# Shaping a minibinder against methylmalonyl-CoA epimerase

The target is methylmalonyl-CoA epimerase from Desulfosporosinus, possibly a single domain of it: MDLQLKLDHLGIAVKNLDEAISVYLGLGLSCSQVETIPEQKVRTATLPLGDTNLELLEPMEDDSPVGKFLASRGGGIHHLALQVANIEEKLLELENSGLRLIDKIPRNGLGGSRVAFIHPQSTFNTLIELVQRRGQV

The starting binder has 74 residues: QKEFNHPASQAIYAIMFVMFEEAKDELKEMIKNGEISSKEAEKKLKKLLEDFSKYMPKKGIKELEAMYEEFLKQ

This is the structural model for those sequences.
């Protein structure tokens, strides 16, 4: 049911991935994967936390997208993702409530997921992602 | 298009769109305040469009181009 919103993941921009991983390991988290996305010059680390993941984002270059984000915002939360049961219904509901959407039509995501973004103007400068996972019960 | 389906990539595209829009709005305010000429602002925003286009698929680039064209209309 769409009343069962839950946090899917939290993206956190960091200046140094290895240092950030060490801090979170010291807090008691684990690191399940480190990846590079060459197209956007970013390294990522996935840190499972209960039913949620933290996703750390390190720019490989200062003028890359995440590098520009860090320069502008100083670091911290890049985005948060909320898992929804029916993304089209949620998007219509939010738009009817007066929220500004970046995406009115979902995008295809990894693993058959579907994603859409709420414009931060409506959410106090927080980029919120909606994600519908395939095959999730 | 797997490189554009990664959760991080999708969020990075979304924030680039927002950052470009913020830059556009800031430049409009600076023109209004006399801090920059329209020609200088257009050049700055065009350069940002070129910089961001390096990291976006064609569809995302067209979205930024539409905002740039809107800016030219003032």
């Amino acid at each position: 049911m769409d009343l069962q919103l839950k946090l899917d993941h939290l993206g956190i921009a960091v200046k140094n991935l290895d240092e950030a991983i060490s801090v979170y390991l010291g807090l008691g988290l684990s690191c399940s994967q480190v990846e590079t996305i060459p197209e956007q010059k970013v390294r990522t680390a996935t840190l499972p936390l209960g039913d949620t993941n933290l996703e750390l984002l390190e720019p490989m270059e200062d003028d890359s997208p995440v590098g520009k984000f860090l320069a502008s915002r100083g670091g911290g939360i890049h985005h948060l993702a909320l898992q929804v049961a029916n993304i089209e219904e949620k998007l219509l509901e939010l738009e009817n409530s007066g929220l500004r959407l970046i995406d009115k039509i979902p995008r295809n995501g990894l693993g058959g997921s579907r994603v859409a973004f709420i414009h931060p103007q409506s959410t106090f400068n927080t980029l919120i992602e909606l994600v519908q996972r395939r095959g999730q019960v | 298009q797997k490189e554009f389906n990664h959760p991080a990539s999708q969020a990075i595209y979304a924030i680039m769109f927002v950052m470009f829009e913020e830059a556009k709005d800031e430049l409009k305010e600076m023109i209004k305040n006399g801090e920059i000429s329209s020609k200088e602002a257009e050049k700055k925003l065009k350069k940002l469009l070129e910089d961001f286009s390096k990291y976006m698929p064609k569809k995302g680039i067209k979205e930024l181009e539409a905002m740039y064209e809107e800016f030219l209309k003032q």

The binder's first helix lies across a largely hydrophobic target surface that includes P65, V66, F69, F117 and L127, with R73, R100 and R107 around the rim. Its N-terminal loop reaches target E35, I37 and L110, while its second helix meets target Q40, K41 and K68. All structures and binding verdicts here come from computation, with no experiment behind them. Each variant is built on, and compared with, the current lead, which is initially the starting binder.

## The first and second helices

Problem: Binder I15 rests against target F69, H78 and L127, binder E22 forms a salt bridge with target R73, and binder D51 grazes target K68. What does I15M/E22D/D51I do?

Solution: The modelled interface improves, making this the current lead. M15 keeps the same partners, D22 hardly reaches target R73, and I51 settles against target D63. Binder Y55 also gains a hydrogen bond to that residue's backbone. Removing the charge at 51 may help, though the substitutions cannot be separated.

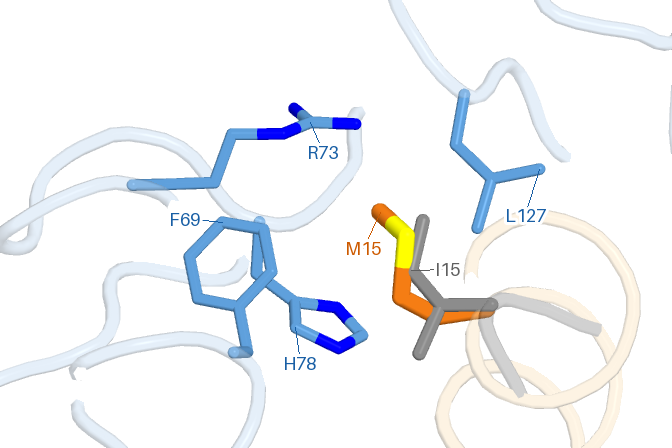
I15M near target F69, H78 and L127, with the old side chain gray, the new one orange and target residues blue. Each close-up shows one of several predicted models, with close polar atoms joined by dashes; only those that persist from model to model count as bonds in the text.

Problem: Binder A11 sits against target H79 and F117, and binder I51 against target D63. Binder Y55 contacts target Q40, K41, S64, P65 and the D63 backbone. How does A11L/I51V/Y55H fare?

Solution: It ranks far worse, with no reliable bound arrangement. Leucine may be too large for the space alanine fills, but the other substitutions could contribute.

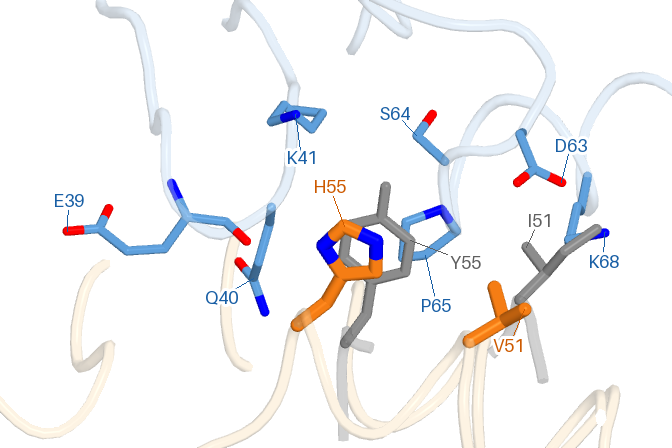
Y55H and I51V near target Q40, D63 and P65.

Problem: Binder A8 brushes target I37, Q40, E55 and L57. Binder Q10 hydrogen-bonds to target R107 and the N108 backbone, and binder Y55 touches target Q40, K41, D63, S64 and P65. What follows from A8S/Q10N/Y55M?

Solution: The score is essentially unchanged, so the lead stays. S8 hydrogen-bonds to target E55, the shorter N10 keeps target N108 but loses R107, and M55 retains only target S64 and P65. Gains and losses may cancel.

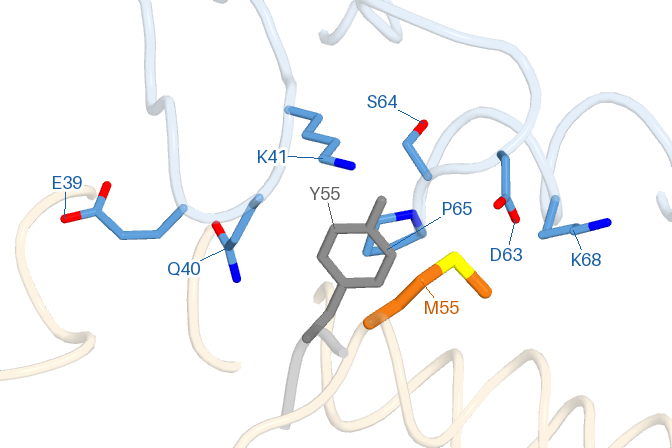
Y55M near target Q40, S64 and P65.

Problem: Binder P7 touches target L110, binder A14 touches target F117 and L127, and binder F52 touches target K68. What is the effect of P7K/A14G/F52L?

Solution: By the model, this variant is much less likely to bind, and its placement is uncertain. Glycine removes a packing methyl group and tends to destabilize helices, a plausible cause alongside the loss of the proline and phenylalanine rings.

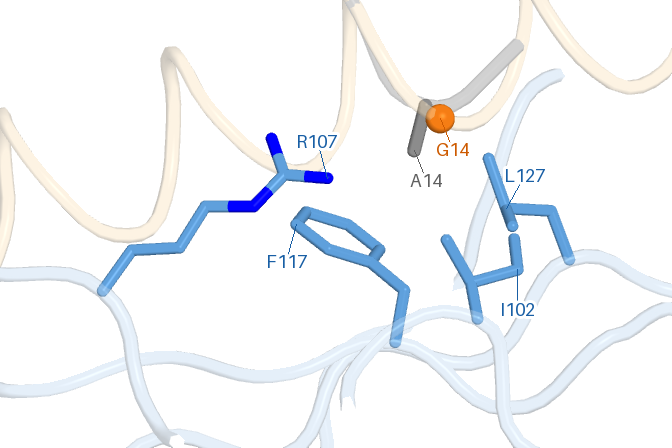
A14G, overlaid on the earlier design's pose, near target F117 and L127.

## The N-terminal loop and first helix

Problem: Binder E3 has no lasting target contact, and binder Y13 only skims target Q40 and R107. Where does E3N/Y13I rank?

Solution: It ranks better and becomes the current lead. N3 makes a backbone hydrogen bond to target E39, binder K2 moves against that residue, and I13 stays peripheral. Binder Y55 trades its hydrogen bond with target D63 for one with Q40, while binder Q10 loses its bond to target N108. Less negative charge near target E39 may explain the gain.

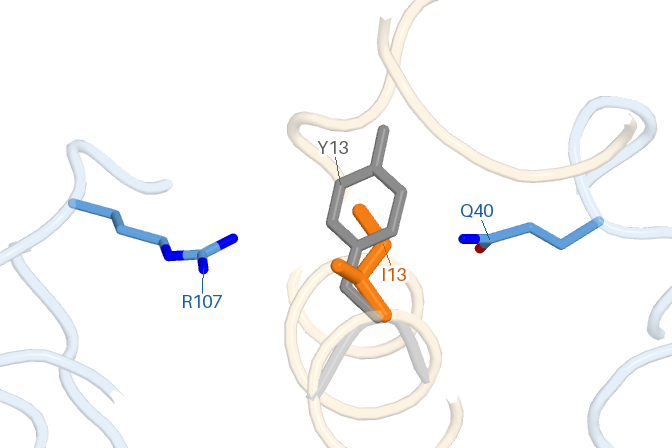
Y13I near target Q40 and R107.

Problem: Binder K2 lies against target E39, and binder D22 is just within reach of target R73. How does K2E/D22N compare?

Solution: It is far inferior by the score, and no dependable pose emerges. Both substitutions spoil a charge match, which may be the cause: one puts an acid beside target E39, and the other removes an acid near target R73.

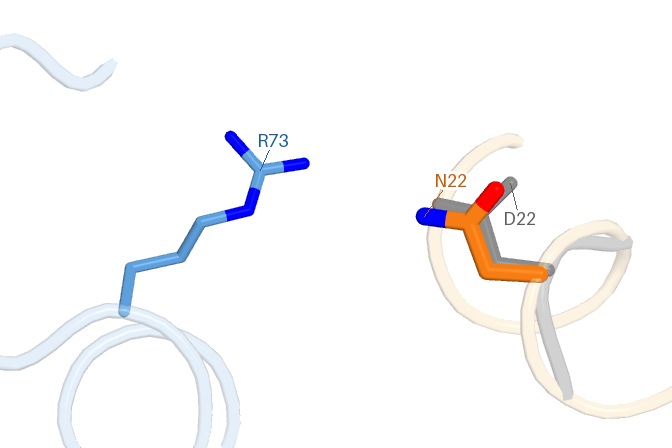
D22N, overlaid on the earlier design's pose, near target R73.

Problem: Binder N5 lightly touches target N108, G109 and L110, and binder S9 hydrogen-bonds to target Q40. Binder E21 has a salt bridge with target R100 and a hydrogen bond to target H119. What happens with N5S/S9M/E21R?

Solution: The modelled interface deteriorates sharply, leaving no convincing complex. R21 would face another arginine, and methionine cannot reproduce serine's hydroxyl bond. Either could be responsible.

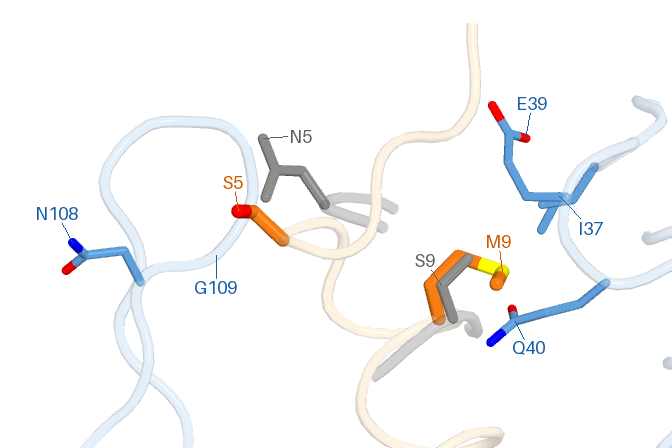
S9M and N5S, overlaid on the earlier design's pose, near target Q40, N108 and G109.

## Around binder position 55

Problem: Binder Y55 lies against target Q40, K41, S64 and P65, and its backbone hydrogen-bonds to target Q40. What does Y55H do alone?

Solution: The ranking holds about level, and the lead is retained. H55 keeps target Q40 and P65, gives up K41 and S64, and hydrogen-bonds to the target E39 backbone. The polar contact apparently offsets the smaller ring. This suggests histidine alone does not account for the A11L/I51V/Y55H result.

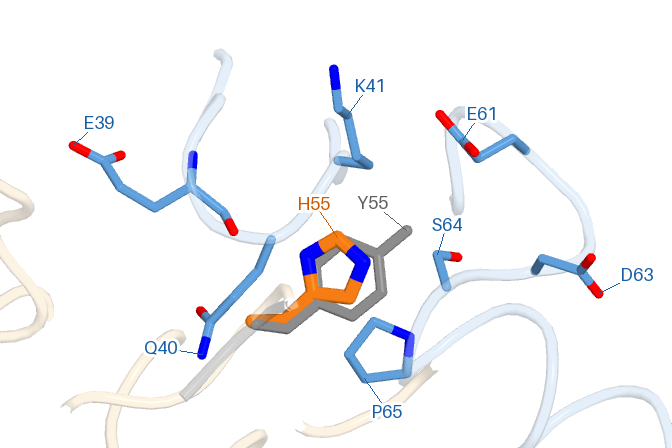
Y55H near target E39, Q40 and P65.

Problem: Binder Q1 has no stable target partner, binder A8 grazes target I37, T44, E55 and L57, and binder Y55 has the contacts just described. What about Q1S/A8G/Y55H?

Solution: By the model, it is about as likely to bind as the lead, which stays. Neither S1 nor G8 holds a contact, binder I12 loses target V42, and H55 again bonds to the target E39 backbone. The alanine at 8 seems to contribute little.

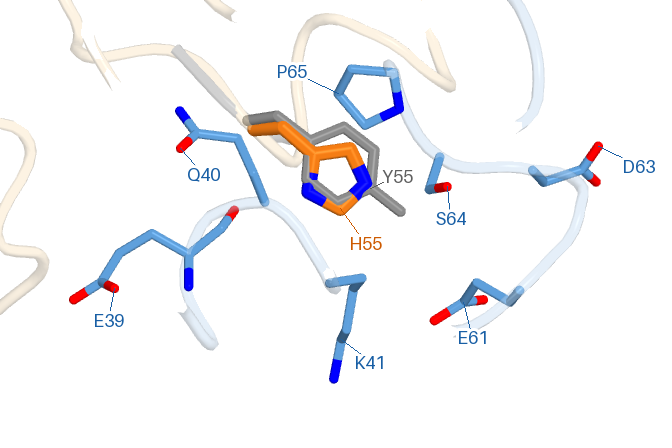
Y55H near target E39, Q40, K41 and P65.

Problem: Binder Q10 hydrogen-bonds to target R107 and rests on target V115 and F117. Binder M19 touches target F69, and binder Y55 sits by target Q40 and P65. How does Q10K/M19L/Y55H perform?

Solution: It ranks far worse, and the model cannot place it with confidence. Since Y55H alone is neutral, suspicion falls on K10, which would bring positive charge to target R107, or on the branched L19.

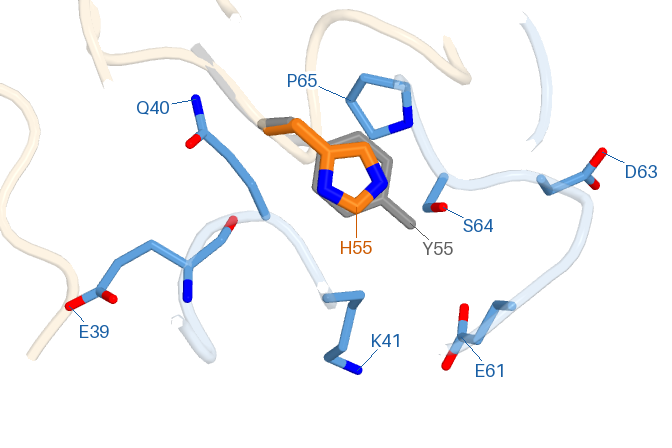
Y55H, overlaid on the earlier design's pose, near target Q40, K41 and P65.

Problem: Binder S9 and Y55 both hydrogen-bond to target Q40, and the tyrosine also covers target P65. What comes of S9D/Y55E?

Solution: The variant is much inferior by the score and lacks a trustworthy pose. Two acids near target E39 and D63 may be repelled, and glutamate is a poor replacement for a ring against proline.

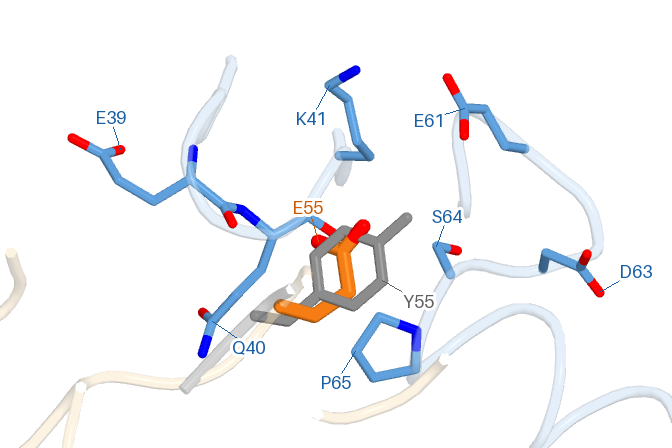
Y55E, overlaid on the earlier design's pose, near target E39, Q40, D63 and P65.

Problem: Binder Q10 meets target R107, V115 and F117, binder M19 meets target F69, and binder Y55 adjoins target Q40 and P65. How does Q10F/M19L/Y55H compare?

Solution: The modelled interface deteriorates greatly, with no settled binding mode. Phenylalanine adds bulk and lacks glutamine's hydrogen-bonding amide. However, M19L also appears in the Q10K variant and could explain both results.

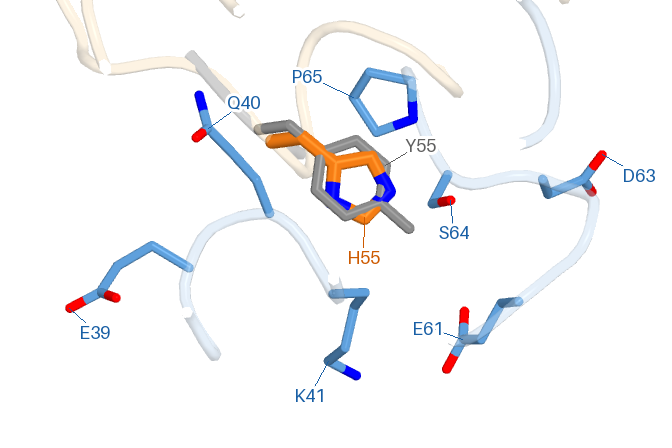
Y55H, overlaid on the earlier design's pose, near target Q40, S64 and P65.

## Along the first helix

Problem: Binder H6 hydrogen-bonds to target E35 and touches I37. Binder A11 faces target H79 and F117, and binder I12 fits among target Q40, V42, P65 and V66. What does H6V/A11L/I12L do?

Solution: Binding is far less likely by the model, which finds no credible pose. Valine cannot make histidine's hydrogen bond, and the leucines reshape the central packing. A11L is again a suspect, though not isolated.

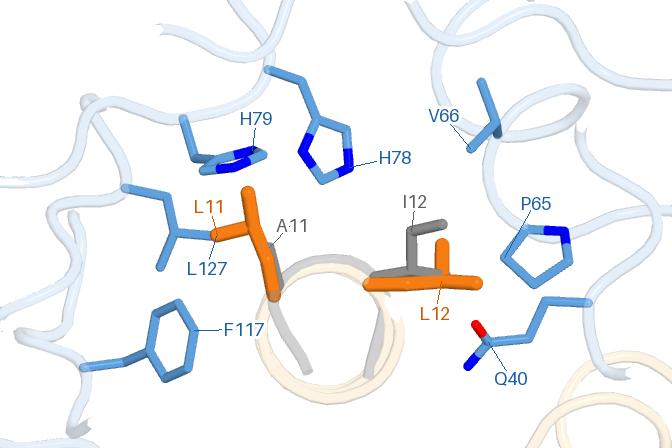
I12L and A11L, overlaid on the earlier design's pose, near target P65, V66, H79 and F117.

Problem: Binder P7 contacts target L110, binder I12 contacts target Q40, V42, P65 and V66, and binder E21 pairs with target R100 and H119. Where does P7L/I12L/E21R land?

Solution: It ranks much worse, with its position on the target unresolved. Repulsion between R21 and target R100 is plausible, but each of these positions has changed in another poorly ranked variant, so the blame is unclear.

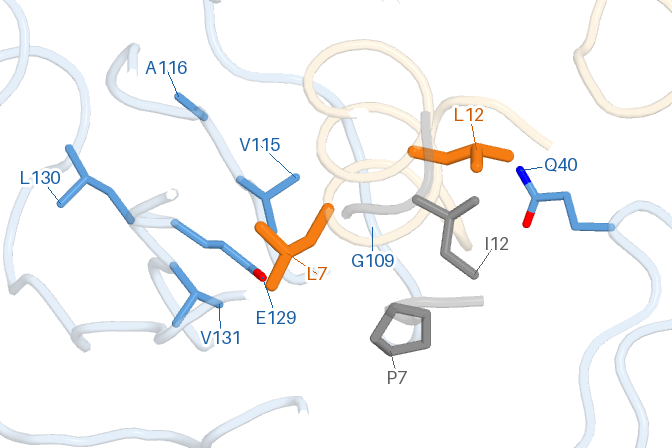
I12L and P7L, overlaid on the earlier design's pose, near target Q40, G109 and V115.

Problem: Binder F4 lies on target E39 and Q40, binder F17 brushes target R107, and binder M19 rests on target F69. What is the result of F4Y/F17L/M19F?

Solution: It is inferior by the score. Y4 keeps the same partners, L17 grazes target I102 and R107, and F19 touches target K68 and F69. Contacts also appear elsewhere, including a salt bridge from binder K54 to target D63. These gains leave the decline unexplained.

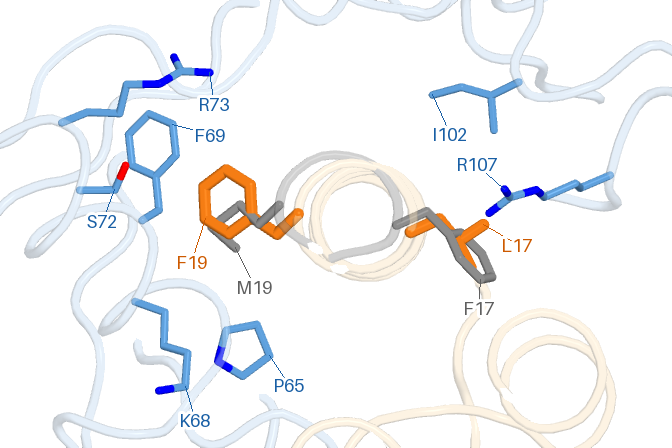
M19F and F17L near target K68, F69, I102 and R107.

Problem: Binder A11 sits against target H79 and F117, while binder I13 skims target Q40 and R107. How does A11K/I13V fare?

Solution: The modelled interface deteriorates markedly. K11 adds contact with target H9 and a salt bridge to target E129, and V13 stays marginal. Meanwhile binder N3 and F4 lose their hold on target E39. Burying a long, charged side chain may cost more than the salt bridge returns, consistent with position 11 needing to be small.

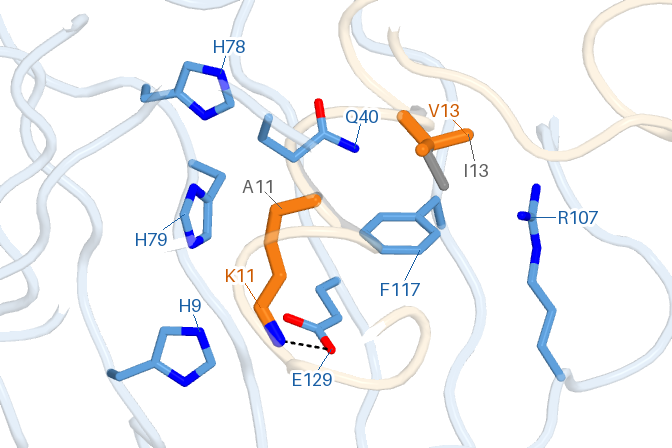
A11K and I13V near target H9, Q40, H79, F117 and E129.

## The second and third helices

Problem: Binder K54 makes only glancing contact with target E39. What does K54E do?

Solution: This variant ranks better and takes over as the current lead. E54 has no persistent target contact. Binder Y55 regains its hydrogen bond to the target D63 backbone, and binder S9 packs against target Q40, while backbone bonds from binder N3 and S9 disappear. The contacts offer no clear explanation, so the benefit may be indirect.

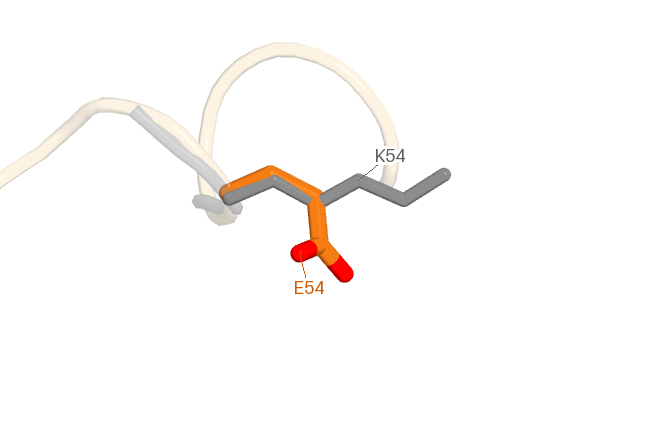
K54E, with no target residue close enough to be drawn.

Problem: Binder A8 grazes target I37, T44 and L57, binder Y55 touches target Q40, K41, D63, S64 and P65, and binder G60 has no regular target contact. What follows from A8L/Y55H/G60D?

Solution: It is superior by the score and becomes the current lead. L8 packs against target I37, T44, E55 and L57, H55 bonds to the target E39 backbone, and D60 forms a salt bridge with target R107. Binder Q10 switches its hydrogen bond from target R107 to the N108 backbone. With Y55H neutral earlier, the fuller packing at 8 or the new charge pair probably supplies the gain.

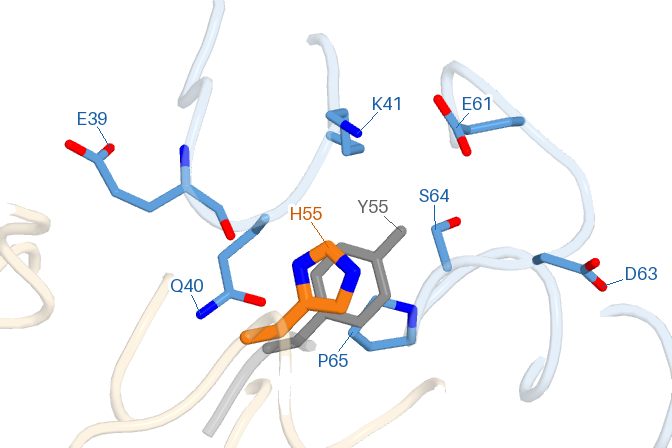
Y55H near target E39, Q40, K41 and P65.

## The whole interface

The best design carries E3N/A8L/Y13I/I15M/E22D/D51I/K54E/Y55H/G60D. It ranks far better than the starting binder, and its interface is predicted with confidence.

Its sequence is: QKNFNHPLSQAIIAMMFVMFEDAKDELKEMIKNGEISSKEAEKKLKKLLEIFSEHMPKKDIKELEAMYEEFLKQ

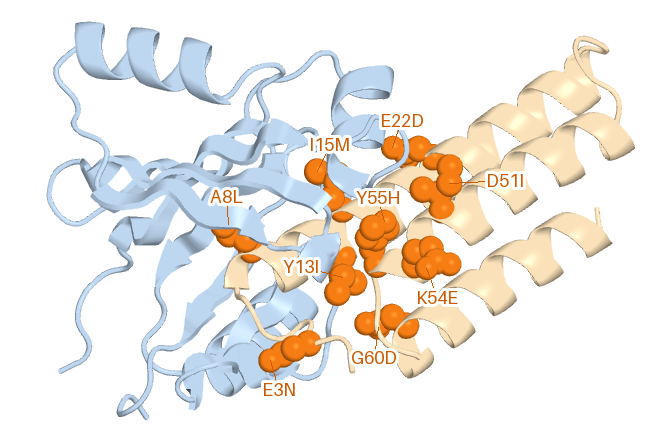
The final complex, with the target pale blue, the binder pale orange and side chains that differ from the start as orange spheres.

The predictions favor a closely fitted first helix. Binder A11 and A14 present small side chains to target F117, while binder I12, M15, M16 and M19 provide hydrophobic cover for target P65, V66, F69 and L127. Binder position 8 has room for leucine against target I37 and L57.

At the rim, they favor acids at binder positions 21, 22 and 60, opposite target R100, R73 and R107. Neutral polar side chains suit binder 6, 9 and 10, near target E35, Q40 and N108. Binder 55 accepts tyrosine, histidine or methionine against target P65, and glutamate is preferred to lysine at binder 54 for unclear reasons.

The models argue against bulk at binder 11, glycine at 14, positive charge at 10 or 21, acids at 2, 9 or 55, and replacing P7, I12 or M19. These warnings rest on combined substitutions, so each is provisional.